# Fitting a nanobody to a bacteriocin immunity protein

The target is a bacteriocin immunity protein. Its binding site is largely helical, mixing hydrophobic side chains with charged ones.

Target sequence: MKKTEEINQIIVELYDLILNKEVKERERVSLIEAKNKLEKQEYFPRVMKDLEYQLRPLAIKSQLTPPVAAFYLKISTIGRFEQELGRGLASTPIAFGPFFQ

Starting nanobody: EVQLVESGGGLVQPGGSLTLSCAASGFTSPPPFMAWYRQAPGKKRELVAGILIDGFTLYMDSVKGRFTISRDNAKNSVYLQMNSLRAEDTAVYYCATDPSKGIFSLRESDYLWGQGTLVTVSS

Modelled complex:
């Protein structure tokens, strides 16, 4: 419920970025792919990790446009959070969400 | 009572340097990232640089190679070292963060913002 609402908010933000005229085509392609995957209900942390990974070369080269760079900062923790869960909770089959706190 | 307070702004000649500081207080845990934004007269506020909790840094192309963001977790502070300053760097500089602990932070307008520090690059 609350998690679904938060995923829908990210979809709205992706939509806004895709329509933003400042966004480069290289960025827009990755954003569209991520939005489509979320709309098909693919696993949210994986979709965000994949998006972060596709945008990372641009981030390293300082080539992200300002709106996408701001979005990238937010989603970067999602990918890192999933990695920590995988490392620290790999032997715990159902421990997602606030358990890690 | 979480707060961000910027300092270190001032008047500097083109080619000069300044170090901006952002002191964070009232946080119970480190925020997931800290960022510097700037707003020049008549322009929208824009991202300048960001630093993640793990130390990864992000720069906009306009400042790449001239600005360096860093953080000191012991002092709960983030810094922006600004070198080779140009007239176009004149702006009010803000530090900002998403104060939420979740991965579903709000839009930039909902971040925690400092009051800003003025940097003027002028002959």
């Amino acid at each position: 419920m609350k998690k679904t609402e938060e995923i829908n908010q990210i979809i709205v933000e992706l939509y806004d970025l895709i329509l933003n005229k400042e966004v480069k085509e290289r960025e827009r392609v990755s954003l569209i792919e991520a939005k489509n995957k979320l709309e098909k209900q693919e696993y949210f942390p994986r979709v965000m990790k994949d998006l972060e990974y596709q945008l990372r070369p641009l981030a390293i080269k300082s080539q992200l446009t300002p709106p996408v760079a701001a979005f990238y900062l937010k989603i970067s923790t999602i990918g890192r959070f999933e990695q920590e869960l995988g490392r620290g909770l790999a032997s715990t089959p159902i421990a997602f969400g606030p358990f890690f706190q | 009572e979480v707060q961000l307070v910027e300092s270190g702004g001032g008047l500097v000649q083109p080619g000069g340097s300044l170090t901006l500081s952002c002191a964070a207080s009232g946080f119970t845990s480190p925020p997931p990232f800290m960022a510097w934004y700037r707003q020049a007269p008549g322009k929208k506020r824009e991202l300048v640089a960001g630093i993640l909790i793990d130390g990864f840094t992000l720069y906009m192309d306009s400042v790449k190679g001239r600005f360096t963001i860093s953080r000191d977790n012991a002092k709960n502070s983030v810094y922006l070292q600004m070198n080779s300053l140009r007239a176009e760097d004149t702006a009010v500089y803000y530090c900002a963060t998403d104060p939420s602990k979740g991965i579903f932070s709000l839009r930039e307008s909902d971040y925690l913002w400092g009051q800003g520090t003025l940097v003027t690059v002028s002959s």

Every structure and binding outcome described here comes from computational prediction, not measurement. Numbering is sequential along each chain rather than following an antibody scheme. Each trial mutates the nanobody and is compared with the parent sequence, the best design so far.

## I103V

What does shortening this CDR3 side chain do? Predicted affinity stays about level, so the parent sequence stands. I103 rests against target I78, whereas valine only grazes target E6. The pose shifts, and binder L106 loses its backbone hydrogen bond to target K74.

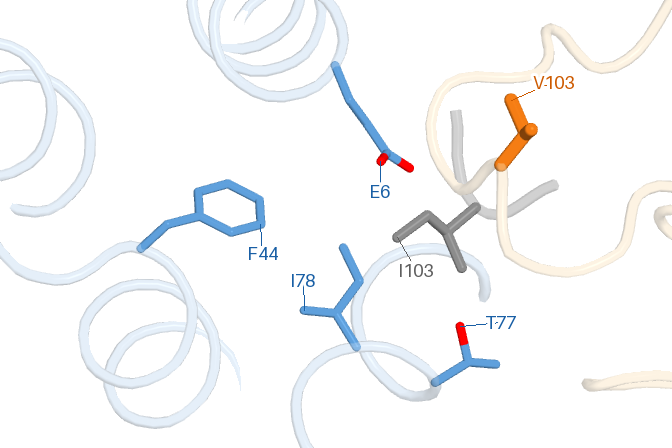
I103V, with the old side chain gray, the new one orange, and target E6, F44, T77 and I78 blue. Only one of the repeated predictions is pictured each time, with dashes for its possible hydrogen bonds; a bond that most other predictions lack is treated as absent in the text.

## D110S

Does removing this CDR3 charge matter? Predicted affinity is essentially unchanged, and the mutation is not kept. Neither aspartate nor serine steadily touches the target, although binder L52 and L106 gain some packing.

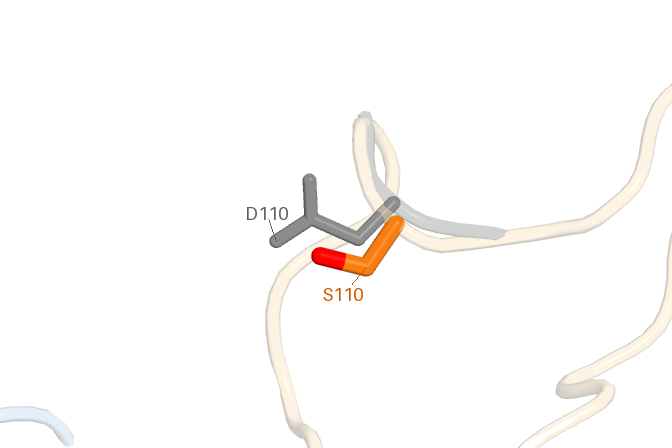
D110S, with no target residue near enough to draw.

## P32L+F33L+L106F

What happens with two leucines in CDR1 and a phenylalanine in CDR3? Predicted affinity increases, and this becomes the parent sequence.

Where P32 touched target T77, L32 also reaches R80 and F81. Binder position 33 keeps target L73 and exchanges K74 for T77. F106 trades a backbone hydrogen bond to target K74 for packing against I10, E13, F71, K74 and I75. The pose shifts, and binder D98 forms a salt bridge with target K74. Greater hydrophobic burial plausibly helps, but no single mutation can take the credit.

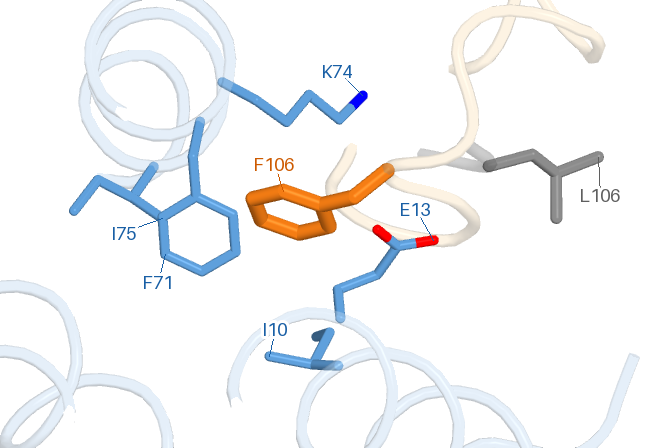
L106F beside target I10, E13, F71, K74 and I75.

## L32P+L33F+D110R

Suppose the original CDR1 returns, with arginine at 110? Predicted affinity decreases. Proline loses target R80, phenylalanine loses target T77, and arginine finds no steady partner in the shifted pose. The leucines appear to fit this helix better.

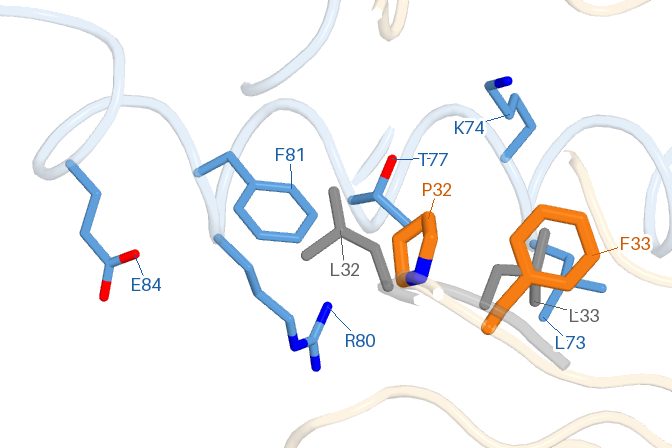
L32P+L33F beside target L73, K74, T77, R80 and F81.

## D54Q

Can a neutral amide replace this CDR2 aspartate? The result is a decrease in predicted affinity. D54 forms a salt bridge with target R80. With glutamine, the nanobody sits differently, and Q54 touches target S62 and hydrogen-bonds to the backbone of L64. The charge pair probably helps set the orientation.

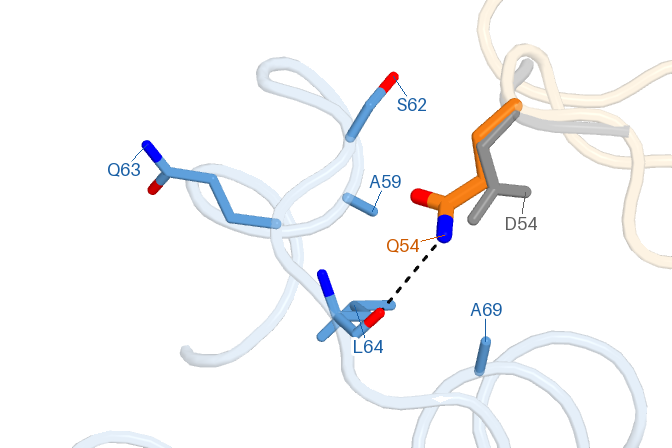
D54Q in the variant's pose, near target S62, Q63 and L64.

## G50S+Y59D+F106L

How do two polar CDR2 mutations fare alongside leucine at 106? Predicted affinity decreases sharply, and no reliable pose emerges. In the parent sequence, G50 skims target L73, the Y59 backbone bonds to target S62, and F106 nestles against target I10, F71 and I75. Crowding at 50 or lost aromatic packing could contribute.

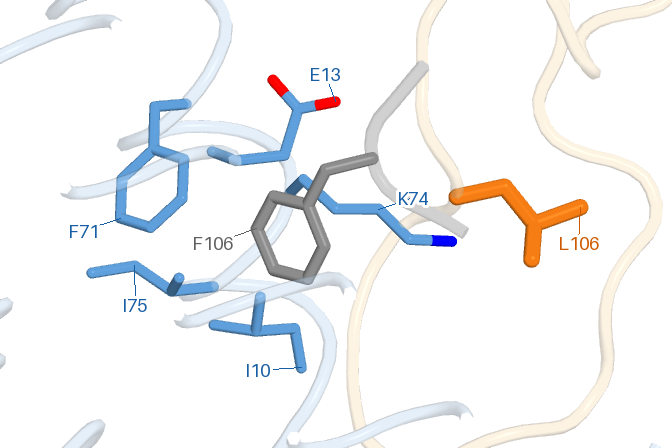
F106L overlaid on the parent pose, near target I10, F71, K74 and I75.

## L32P+L33F+D110G

What if glycine at 110 accompanies the original CDR1? Again, predicted affinity decreases. The pose shifts, with P32 retaining only target T77 and F33 only target L73. Since position 110 makes no steady contact and earlier tolerated serine, losing the leucines is the likelier cause.

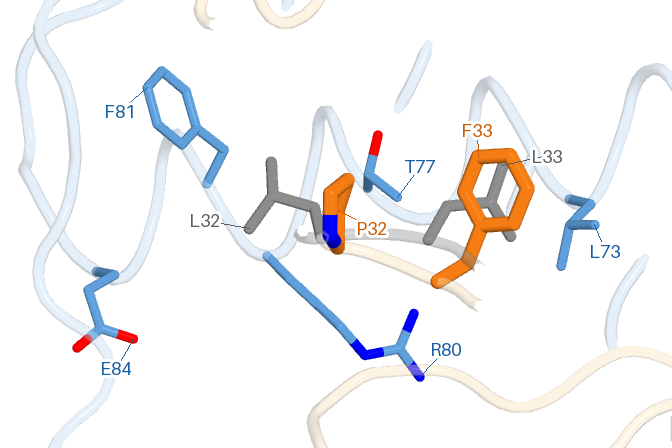
L32P+L33F near target L73, T77, R80 and F81.

## F56N

Would a small polar residue suit this CDR2 position? Predicted affinity decreases with asparagine. F56 lies against target Y72, whereas N56 meets target A69 in a different pose. Contact between the aromatic rings may help seat CDR2.

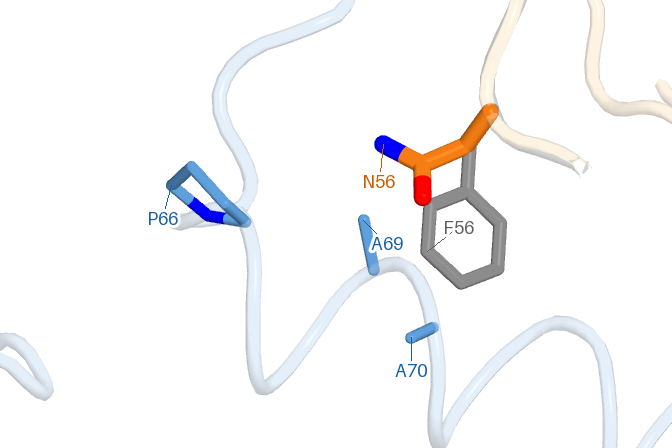
F56N in the variant's pose, near target P66, A69 and A70.

## K101W

What comes of exchanging a CDR3 lysine for tryptophan? Predicted affinity increases, and W101 joins the parent sequence. Lysine only brushes target F81, while tryptophan packs against both F81 and E84. Its broad, rigid ring probably covers this surface better than a flexible charged chain.

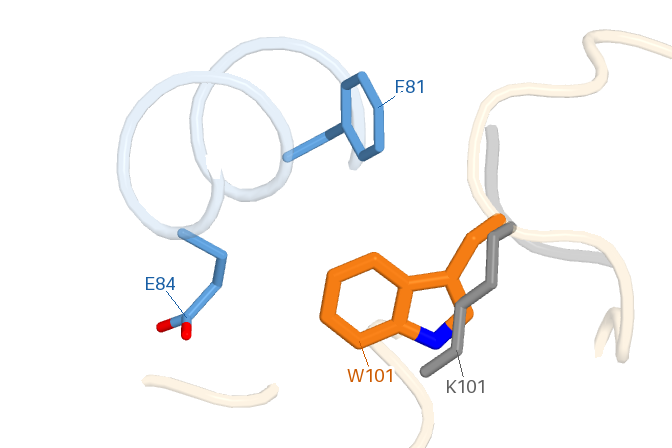
K101W beside target F81 and E84.

## G50W+D54Q+R107V

How about adding bulk at 50 while removing charges at 54 and 107? A large decrease in predicted affinity follows, with no dependable pose. Tryptophan may not fit where G50 approaches target L73, and valine may not reach target Q9 as R107 does. D54Q, already unfavorable alone, removes the charge that pairs with target R80.

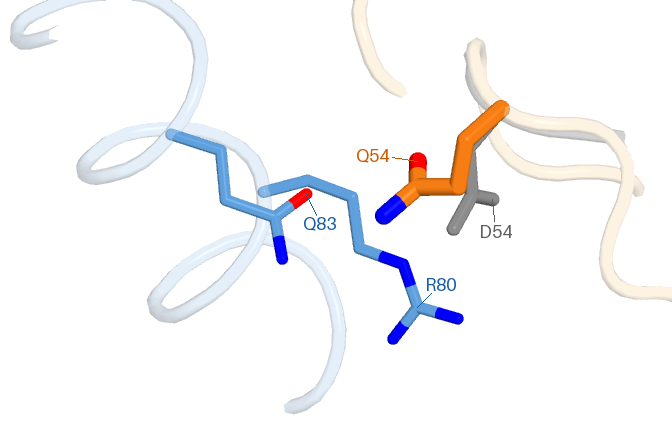
D54Q overlaid on the parent pose, near target R80 and Q83.

## L33F+F56L+L58P

Are these nonpolar residues interchangeable? Together, the mutations decrease predicted affinity steeply and leave the pose uncertain. In the parent sequence, L33 contacts target L73 and T77, F56 meets target Y72, and L58 spans target A59, Y72 and L73. All three changes affect one patch, and proline may also distort the backbone.

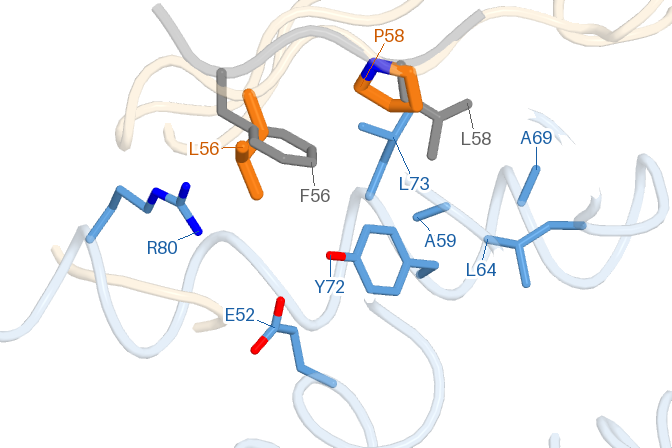
F56L+L58P overlaid on the parent pose, near target A59, Y72 and L73.

## I53V+D54K+Y111F

What does a charge reversal do alongside two conservative mutations? Predicted affinity decreases greatly, and the nanobody cannot be placed reliably. Beforehand, I53 touches target R80 and E84, D54 pairs with R80, and Y111 grazes target K74. Repulsion between lysine and target R80 is plausible, though not isolated here.

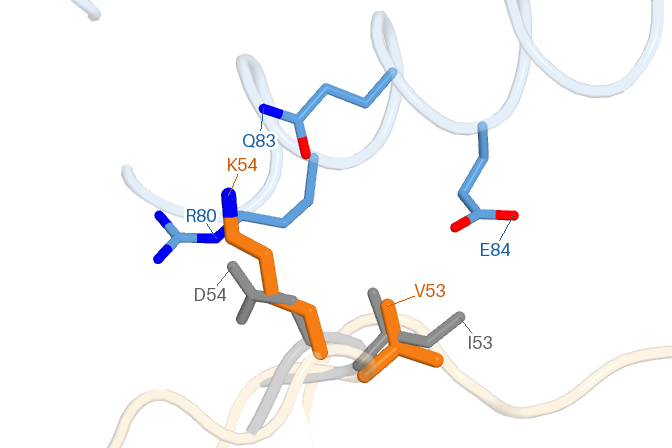
I53V+D54K overlaid on the parent pose, near target R80, Q83 and E84.

## S100Y

Does a larger side chain at this CDR3 position make a difference? It increases predicted affinity, so the parent sequence now carries Y100. Neither serine nor tyrosine touches the target consistently, and the contacts do not explain the gain.

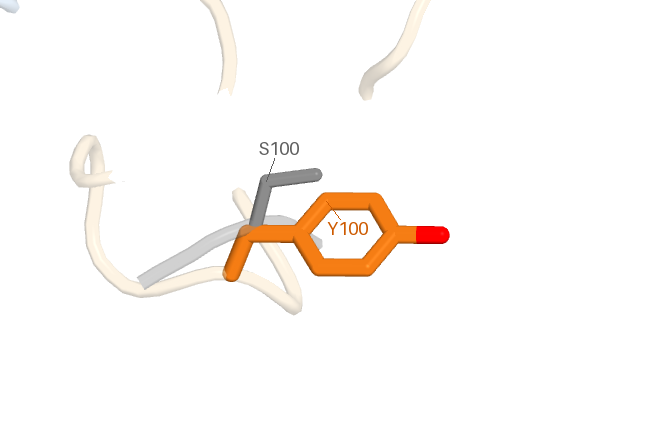
S100Y, with no target residue close enough to show.

## W101R+I103L+F106L

What if CDR3 exchanges two aromatic residues and an isoleucine? Here predicted affinity decreases. R101 loses tryptophan's contacts with target F81 and E84, while L103 still touches F81. L106 keeps target I10 and K74 and forms a backbone hydrogen bond to K74, but gives up F44 and I75. Reduced aromatic packing is the likely cost.

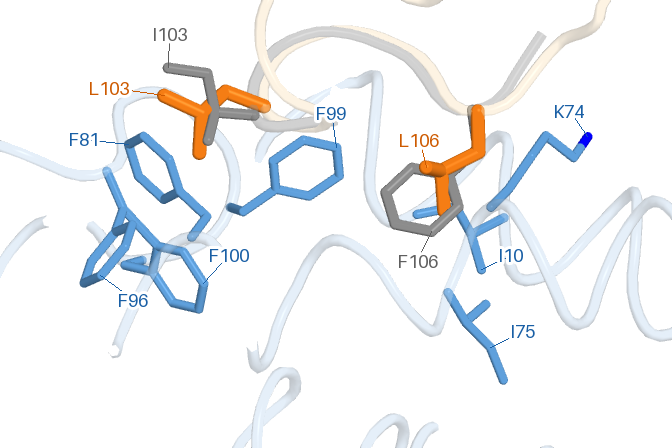
I103L+F106L near target I10, K74, I75 and F81.

## L32W

How does tryptophan fare in CDR1? Predicted affinity decreases sharply. L32 contacts target T77, R80 and F81, whereas W32 keeps R80 and gains E84 but leaves T77 and F81. Binder I53 also loses target R80. The ring seems too bulky for leucine's niche.

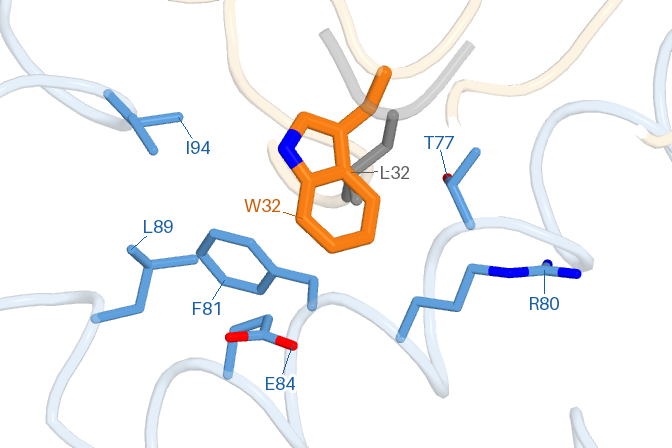
L32W beside target T77, R80, F81 and E84.

## L58F+S105D+F106Y

What follows from adding a ring, a charge and a hydroxyl together? The decrease in predicted affinity is large, and no trustworthy pose results. In the parent sequence, L58 fits against target A59, Y72 and L73, S105 skims target F99, and F106 occupies the patch around target I10 and I75. Crowding or burial of polar groups could be responsible.

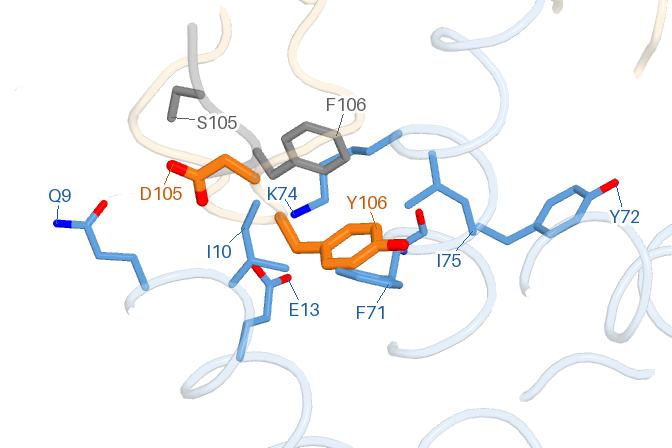
S105D+F106Y overlaid on the parent pose, near target I10, E13, F71 and I75.

## The resulting design and what the target wants

The best design carries P32L+F33L+S100Y+K101W+L106F. Its interface is confidently modelled, and its predicted affinity is far above that of the starting nanobody.

Final sequence: EVQLVESGGGLVQPGGSLTLSCAASGFTSPPLLMAWYRQAPGKKRELVAGILIDGFTLYMDSVKGRFTISRDNAKNSVYLQMNSLRAEDTAVYYCATDPYWGIFSFRESDYLWGQGTLVTVSS

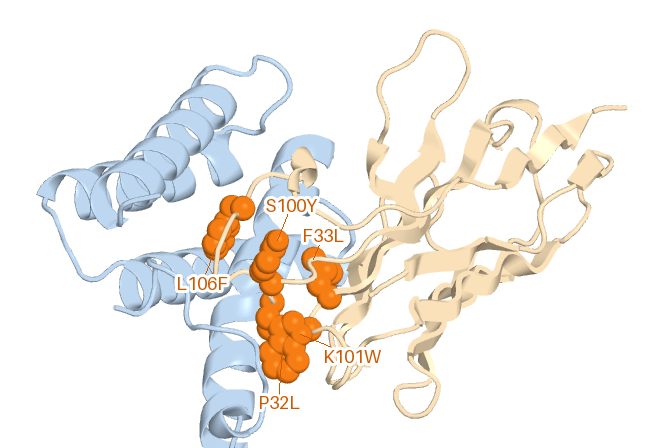
The final complex, with the target pale blue, the binder pale orange and mutated side chains as orange spheres.

The predictions favor hydrophobic side chains sized to each patch. Leucines at binder positions 32 and 33 suit the helix bearing target L73, T77 and F81. Aromatic residues are favored at 101, against target F81 and E84, and at 106, against target I10, F44, K74 and I75. In CDR2, the favored arrangement has F56 and L58 against target Y72 and a negative D54 paired with target R80. Binder Y100 helps for reasons that remain unclear.

The same predictions argue against tryptophan at binder position 32, asparagine at 56 and loss of the negative charge at 54. Larger residues at 50, proline at 58 and added polarity at 105 and 106 also look risky, although they appear only in combination with other mutations.